The starting design is an 86-residue helical minibinder that lays its second and third helices across the strands and loops of a cupin domain-containing protein from Bacillota. All structures and binding outcomes here are computed, not measured.

Target: MTTERVEHMAGGQGHALVKRLLDEKQLNGKCKLYAQVTLEPGCSLGYHEHHNESETYYILSGKGIYSDNGTLRMVQAGDVTFTPDGKGHGLTNSGDEDLVFMALIILD

Starting design: SRRLKKVIKKLKKLAKKIKKAAAEKKKAGDKEKEEEIELFMMMFAAALKNAIKTAKEEGFTPEEFAERLQEVLRQIQDAFKFAMSQ

The two are predicted to dock like this:
């Protein structure tokens, strides 16, 4: 497994480091993604919407500013977010340490 | 450079606009919206910090730095407008 550097992920600032944990066969058409994602200080995932799928973040370490369908709140280690079909979200590392989280996309 | 000075001026204007919006929500007693706008200031600061760090590490010319800051400006403006429409 290798970590992929994705520039301006979802239109965000800087880059995301994405480590995909399962391949297509293992995901078995049930999930689009199961990955560990790292946002270095000042990096972000741009705001984006989900259609015919949902996405969950589970924050492993660090702190960030999460946009929950346009409403901002802080998230930190231990927090779980959920974006259902038809809604959007984004995540910014506003801190001085890496923001590391699990990302899971479940297909409808 | 002239382009860099222009974008810095626009960034300062945007920061003032956001601060004014926070002050207006505070005056109106809308604590939740005031706090959300303060998070926008933190998000803006983080984006600028990232742009500055990248420019130093990669040796941006003034024009390249201006282009990066213009992108920050556009993204924060769009995000702020969207949040305020909620």
């Amino acid at each position: 497994m290798t970590t992929e550097r994705v520039e301006h992920m979802a239109g965000g600032q800087g880059h995301a480091l994405v480590k995909r944990l399962l391949d297509e066969k293992q995901l078995n058409g049930k999930c689009k993604l199961y990955a560990q994602v790292t946002l270095e200080p000042g990096c972000s995932l741009g705001y984006h919407e989900h259609h015919n799928e949902s996405e969950t973040y589970y924050i492993l370490s660090g702190k960030g500013i999460y946009s929950d369908n346009g409403t901002l709140r802080m998230v930190q280690a231990g927090d779980v977010t959920f974006t259902p079909d038809g809604k959007g979200h984004g995540l910014t590392n506003s801190g001085d340490e890496d923001l590391v989280f699990m990302a899971l996309i479940i297909l409808d | 450079s002239r382009r860099l000075k222009k974008v810095i001026k626009k960034l300062k204007k945007l920061a003032k606009k956001i601060k004014k919006a926070a002050a207006e929500k505070k005056k109106a007693g809308d604590k939740e919206k005031e706090e959300e706008i303060e998070l926008f200031m933190m998000m803006f600061a983080a984006a600028l910090k990232n742009a500055i760090k990248t420019a130093k590490e990669e040796g941006f010319t003034p024009e390249e730095f201006a282009e990066r800051l213009q992108e920050v400006l556009r993204q924060i403006q769009d995000a702020f407008k969207f949040a305020m429409s909620q």

On the second helix, binder E36, L39 and F40 gather around target L72, while M43, A47 and N50 meet target T92, Q13 and G42 respectively. On the third, binder Q75 reaches target G11 and Q13, and F82 rests against target Y47 and G70. Each variant makes replacements in the working design, the best binder so far, and is compared with it.

Binder A47 touches target Q13, which E71 only grazes. Do A47→M and E71→N improve predicted binding?

Yes, greatly, and both enter the working design. M47 spans target Q13 and T92, N71 has no steady contact, and binder N50 gains a hydrogen bond to Q13. Methionine's reach may fill space that alanine left empty, though neither replacement is tested alone.

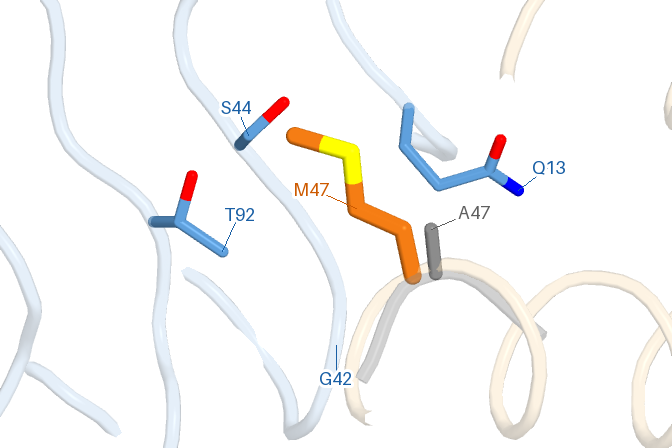
A47→M, with the old side chain gray, the new one orange, and target Q13, G42, S44 and T92 blue. In every panel, a dashed line is a polar contact in that particular model; the description keeps to bonds found in a majority of the models.

Binder M42 brushes target I65 and M74, M47 spans target Q13 and T92, and R68 hydrogen-bonds to target H8. M42→V, M47→R and R68→V: keep or toss?

Toss; predicted binding worsens sharply. V42 meets target I65 and R47 hydrogen-bonds to T92, but V68 loses H8. That loss, or the cost of partly burying arginine's charge, could be responsible.

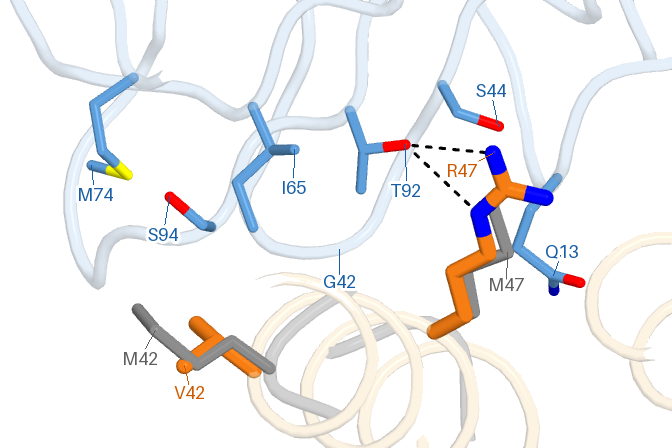
M47→R and M42→V near target Q13, I65, M74 and T92.

Binder E36 hydrogen-bonds to the target's L72 backbone, N50 bonds to its Q13 and P41, and Q75 touches its G12. Do E36→R, N50→G and Q75→F reduce affinity?

Yes, predicted affinity falls steeply. The variant has no reliable placement, so contacts cannot explain why. Glycine and phenylalanine do lack hydrogen-bonding side chains, and glycine may also loosen the helix.

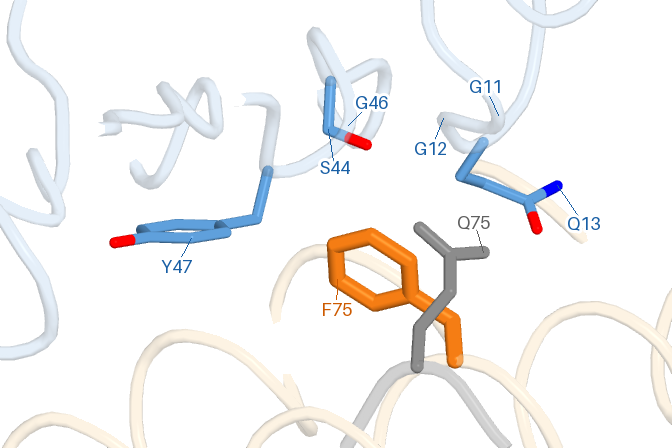
Q75→F beside target G11, G12, Q13 and Y47.

Binder A83 just reaches target G70. What binding outcome is expected of A83→I?

Binding is likely impaired. I83 reaches target L72, but binder M43 loses that residue, and Q75 and F82 lose target G12 and Y47 respectively. The added bulk may shift how the helices sit.

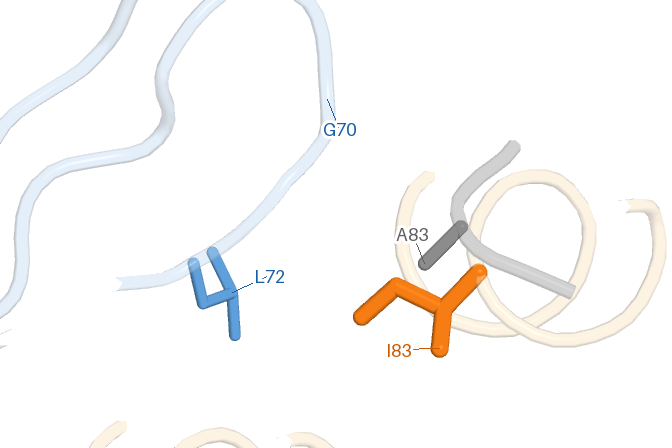
A83→I beside target G70 and L72.

Binder L39 nestles among target I65, L72, R73 and M74. How does L39→Y affect the bound state?

The modelled complex is strongly destabilised, and no dependable binding arrangement emerges. Tyrosine's larger, hydroxyl-tipped ring probably cannot fit the largely nonpolar patch that accommodates leucine.

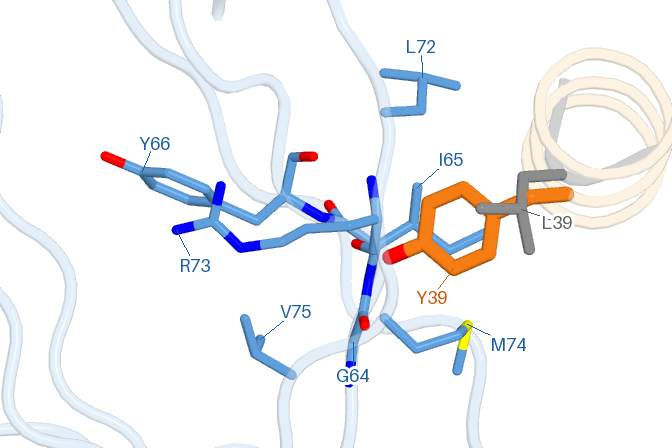
L39→Y laid onto the earlier design's pose, among target I65, L72, R73 and M74.

Binder E36 lies against target T71 and L72, R68 bonds to target H8, and A83 skims target G70. Do E36→Q, R68→D and A83→I improve binding?

Yes, the prediction improves, and all three are carried forward. Q36 retains the bond to the target's L72 backbone, D68 hydrogen-bonds to its Q13, and I83 touches L72. Since A83→I alone was unfavorable, the benefit probably comes from the other replacements or from the combination.

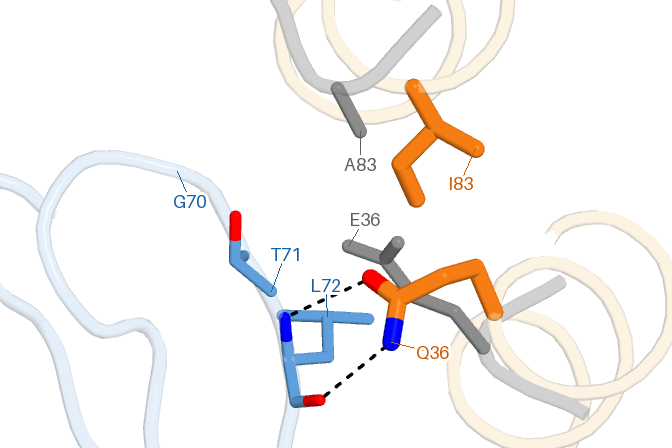
E36→Q and A83→I around target G70, T71 and L72.

Binder Q36 bonds to the target's L72 backbone, while A46 sits lightly by its G42, N93 and S94. Q36→F and A46→I: keep or toss?

Toss; computed binding is much worse. F36 touches target T71 and L72 without the hydrogen bond, and I46 presses against target G42 and S94. The missing bond or crowding at the loops may outweigh the added contact.

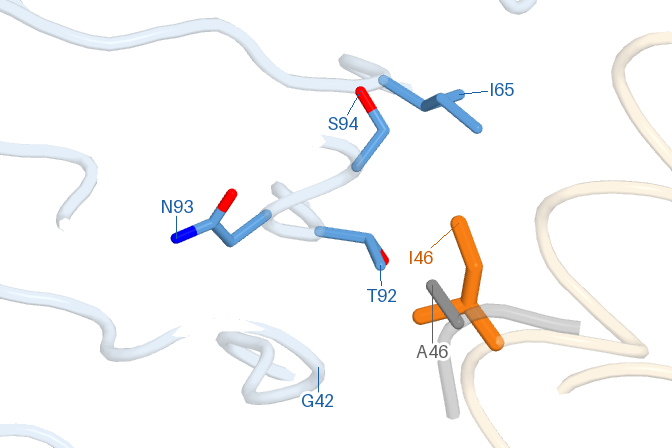
A46→I near target G42, N93 and S94.

Binder A51 grazes target Q13, and Q75 bonds to the target's G11 backbone and touches G12. Do A51→T and Q75→Y reduce affinity?

Yes, they are predicted to. T51 hydrogen-bonds to target Q13, but Y75 leaves G11 and G12 for target G46, and binder M47 loses target T92. The new bond apparently does not repay those losses.

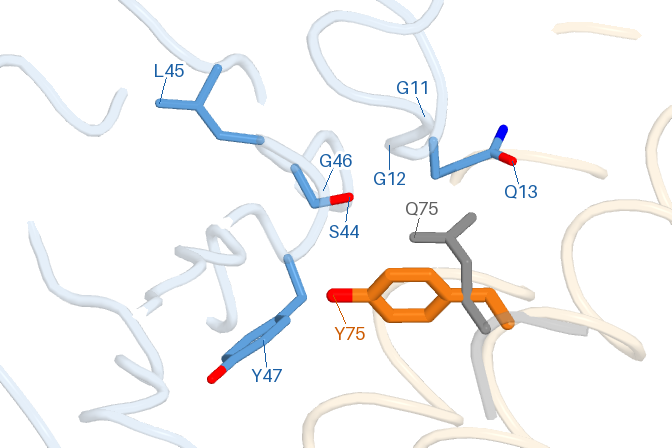
Q75→Y near target G11, G12 and G46.

Binder N50 hydrogen-bonds to target Q13 and the P41 backbone, and D68 also bonds to Q13. What should be expected of N50→E and D68→T?

Binding is likely much impaired. E50 keeps target Q13 and touches G42 and C43 but loses P41, while T68 scarcely reaches Q13. Glutamate's carboxylate cannot donate a hydrogen bond as asparagine does, which may contribute.

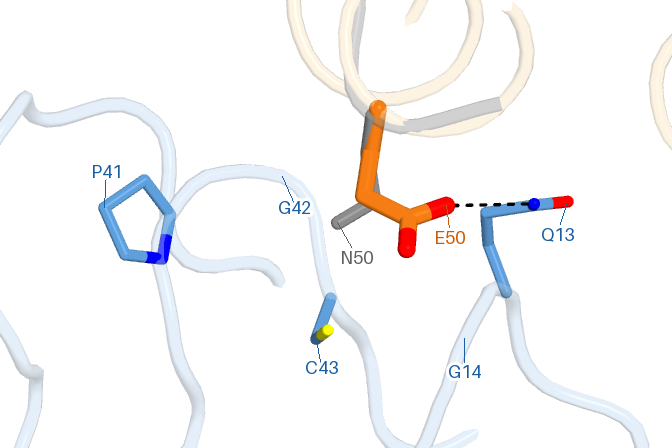
N50→E among target Q13, P41, G42 and C43.

Binder M43 lies across target I65 and T92, and A46 skims the target's S94 loop. What do M43→S and A46→H do to the bound state?

They greatly destabilise it in the model. S43 hydrogen-bonds to target T92 and H46 to the S94 backbone, yet binder L39 and I83 lose target R73 and L72 respectively. Polar groups must shed water to bond, so they may be poor substitutes for nonpolar packing here.

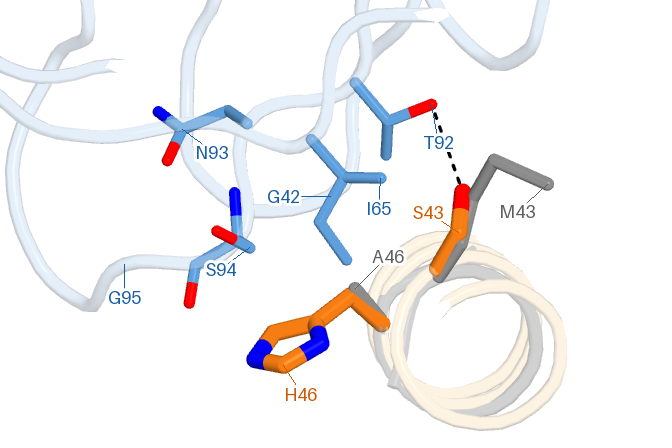
A46→H and M43→S near target I65, T92 and S94.

Binder Q36 holds target L72, N50 links target Q13 and P41, and F82 covers target N69 and G70. Do Q36→K, N50→S and F82→L improve binding?

No, predicted binding is far worse. K36 keeps the backbone bond but not the packing, L82 meets target Y47 and G70, and S50 only rests on target G42. Serine may be too short to link the loops, though the blame cannot be apportioned.

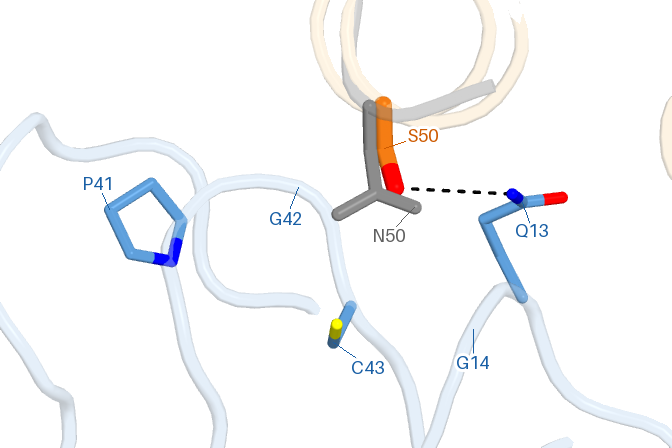
N50→S among target Q13, P41 and G42.

Binder Q36 both touches target L72 and bonds to its backbone. Q36→N: keep or toss?

Toss; modelled binding worsens. N36 preserves those contacts, but binder M43 loses target I65 and Q75 its bond to target G11. The shorter amide may pull the binder out of position to reach the same partner.

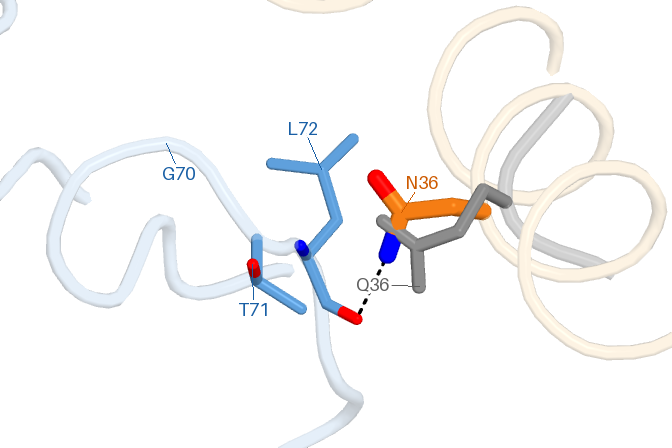
Q36→N beside target G70, T71 and L72.

Binder A46 brushes target S94, and F82 lies over target N69 and G70. Do A46→L and F82→H reduce affinity?

Yes, computed affinity drops. L46 settles against S94 and H82 bonds to the N69 backbone, but binder L39, M43 and M47 all lose contacts. A larger residue at 46 may prop the second helix away.

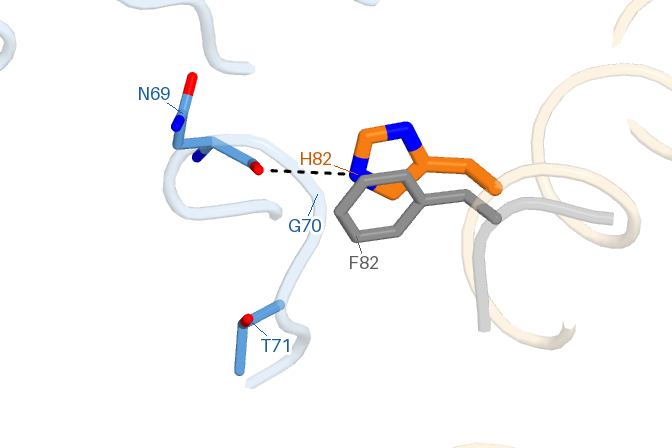
F82→H beside target N69, G70 and T71.

Binder M43 contacts target I65 and T92, Q75 target G11 and G12, and F82 target N69 and G70. What is the expected outcome of M43→L, Q75→F and F82→S?

Binding is likely far weaker. L43 retains methionine's partners, whereas F75 and S82 hardly reach the target. A loosened third helix is a plausible cause.

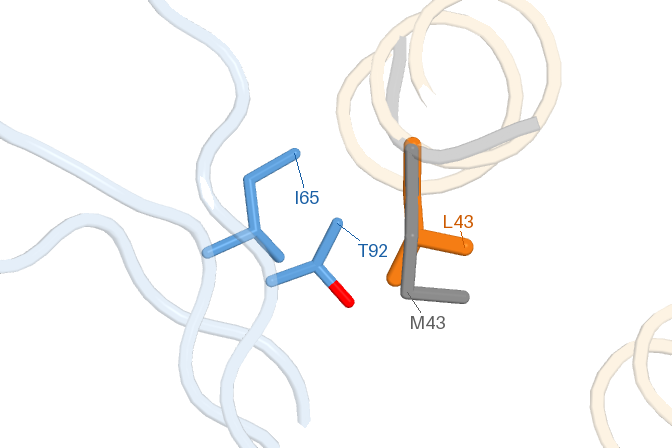
M43→L against target I65 and T92.

Binder N50 and D68 share target Q13 as a hydrogen-bond partner, and N50 also holds target P41. How do N50→L and D68→N affect the bound state?

It is predicted to be destabilised. L50 fits against target Q13, G42 and C43, and N68 merely grazes Q13. Nonpolar contact seems not to make up for the lost hydrogen bonds.

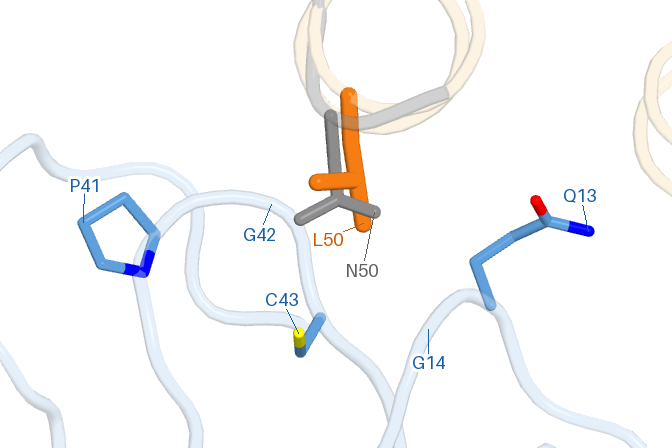
N50→L among target Q13, P41, G42 and C43.

Binder A46 sits loosely by target S94, while D68 and Q75 bond to target Q13 and G11 respectively. Do A46→T, D68→L and Q75→H improve binding?

No, the prediction is much worse. T46 meets target G42, T92 and S94, but L68 and H75 largely disengage, and binder N50 loses its bond to Q13. Losing hold of that target loop probably matters.

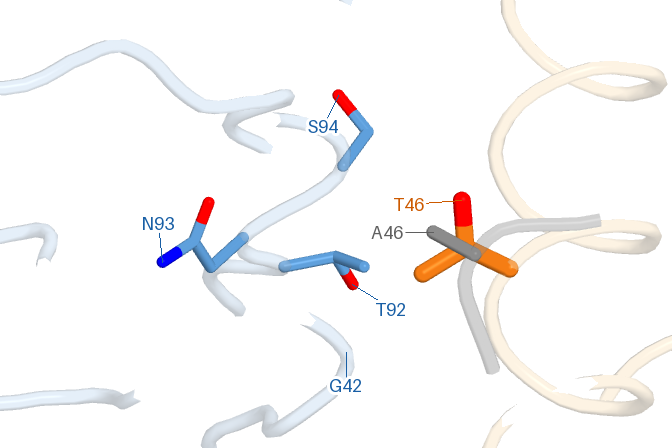
A46→T near target G42, T92 and S94.

Binder Q36 and F40 meet target L72, and Q75 bonds to target G11. Q36→K, F40→H and Q75→E: keep or toss?

Toss; binding is expected to weaken. H40 stays on L72, but K36 touches only target T71, and E75 makes just glancing contacts. These charged side chains may suit the target's backbone less well than glutamine does.

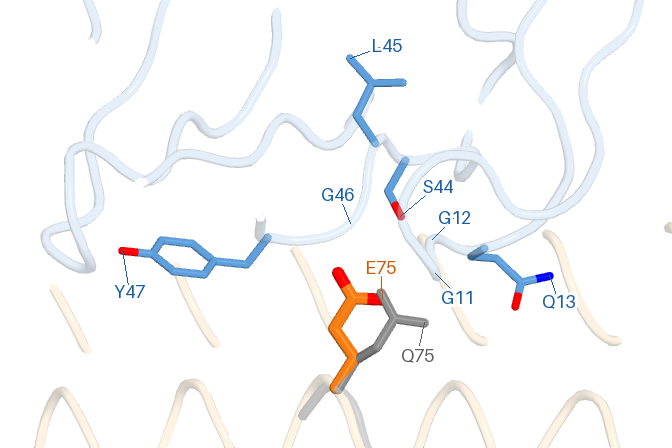
Q75→E near target G11, G12, Q13 and S44.

Binder F40 leans on target L72. Does F40→L reduce affinity?

No, it raises predicted affinity and joins the working design. L40 only brushes L72, so the contacts do not explain the gain. Perhaps a smaller nonpolar side chain eases crowding there.

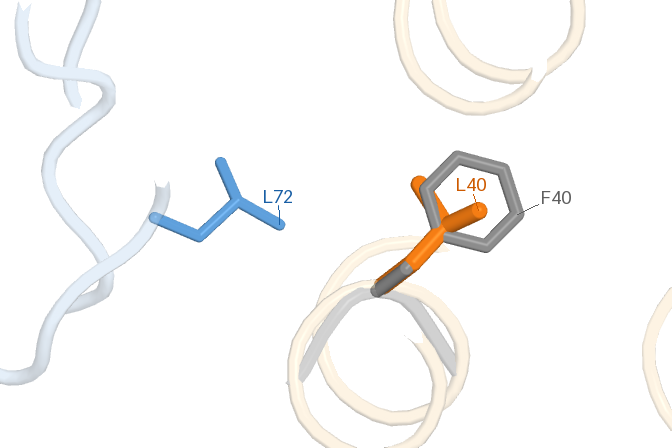
F40→L beside target L72.

Binder N50 links target Q13 and P41, V72 grazes Q13, and Q75 now touches target G12 and bonds to target S44. What outcome is expected of N50→D, V72→S and Q75→N?

Binding is likely impaired. D50 and S72 hydrogen-bond to target Q13 and N75 to the G11 backbone, but the P41 and S44 bonds vanish, and binder R74 loses G11. Even similar side chains may miss the geometry these loops need.

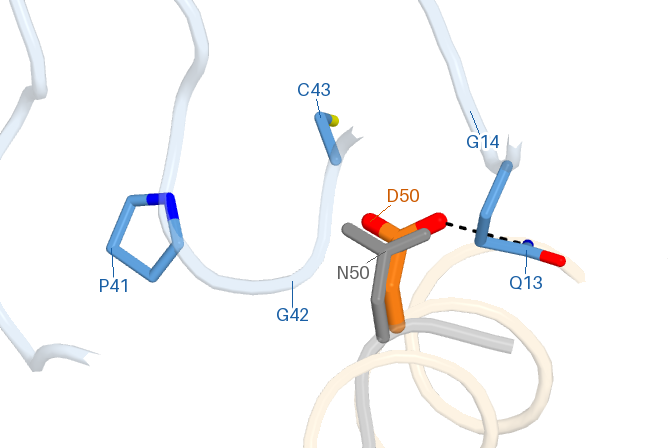
N50→D among target Q13, P41 and G42.

The best design overall carries E36→Q, F40→L, A47→M, R68→D, E71→N and A83→I, and is predicted to bind far better than the start, with a confidently modelled interface.

Its sequence: SRRLKKVIKKLKKLAKKIKKAAAEKKKAGDKEKEEQIELLMMMFAAMLKNAIKTAKEEGFTPEEFAEDLQNVLRQIQDAFKFIMSQ

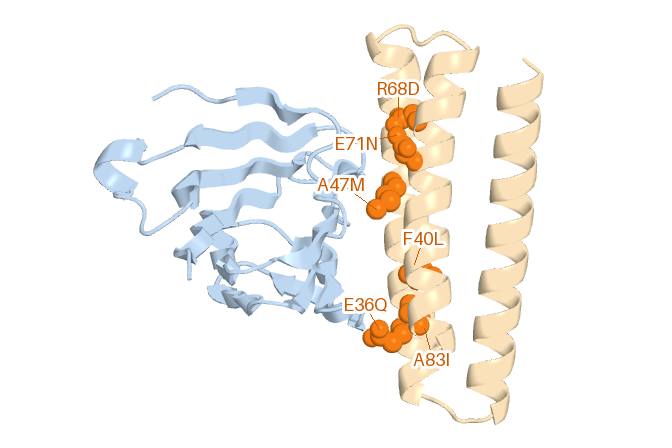
The final complex, with the target pale blue, the binder pale orange, and side chains that differ from the start as orange spheres.

The predictions favor a nonpolar centre with polar attachments around it. Binder L39, M42 and M43 cover the target's I65, L72 and M74 patch, M47 spans target Q13 and T92, and F82 rests on target G70. Glutamine at binder position 36 reaches the target's L72 backbone and is preferred to asparagine, while leucine is preferred to phenylalanine at 40. Binder N50, D68, R74 and Q75 supply hydrogen bonds around target G11, Q13, P41 and S44, and binder E58 forms a salt bridge with target R5.

The predictions argue against tyrosine at binder position 39. They also disfavor enlarging A46, putting serine at 43 or arginine at 47, and replacing N50, Q75 or F82, although that evidence comes from combined replacements. A new contact is worth little here if it displaces those already in place.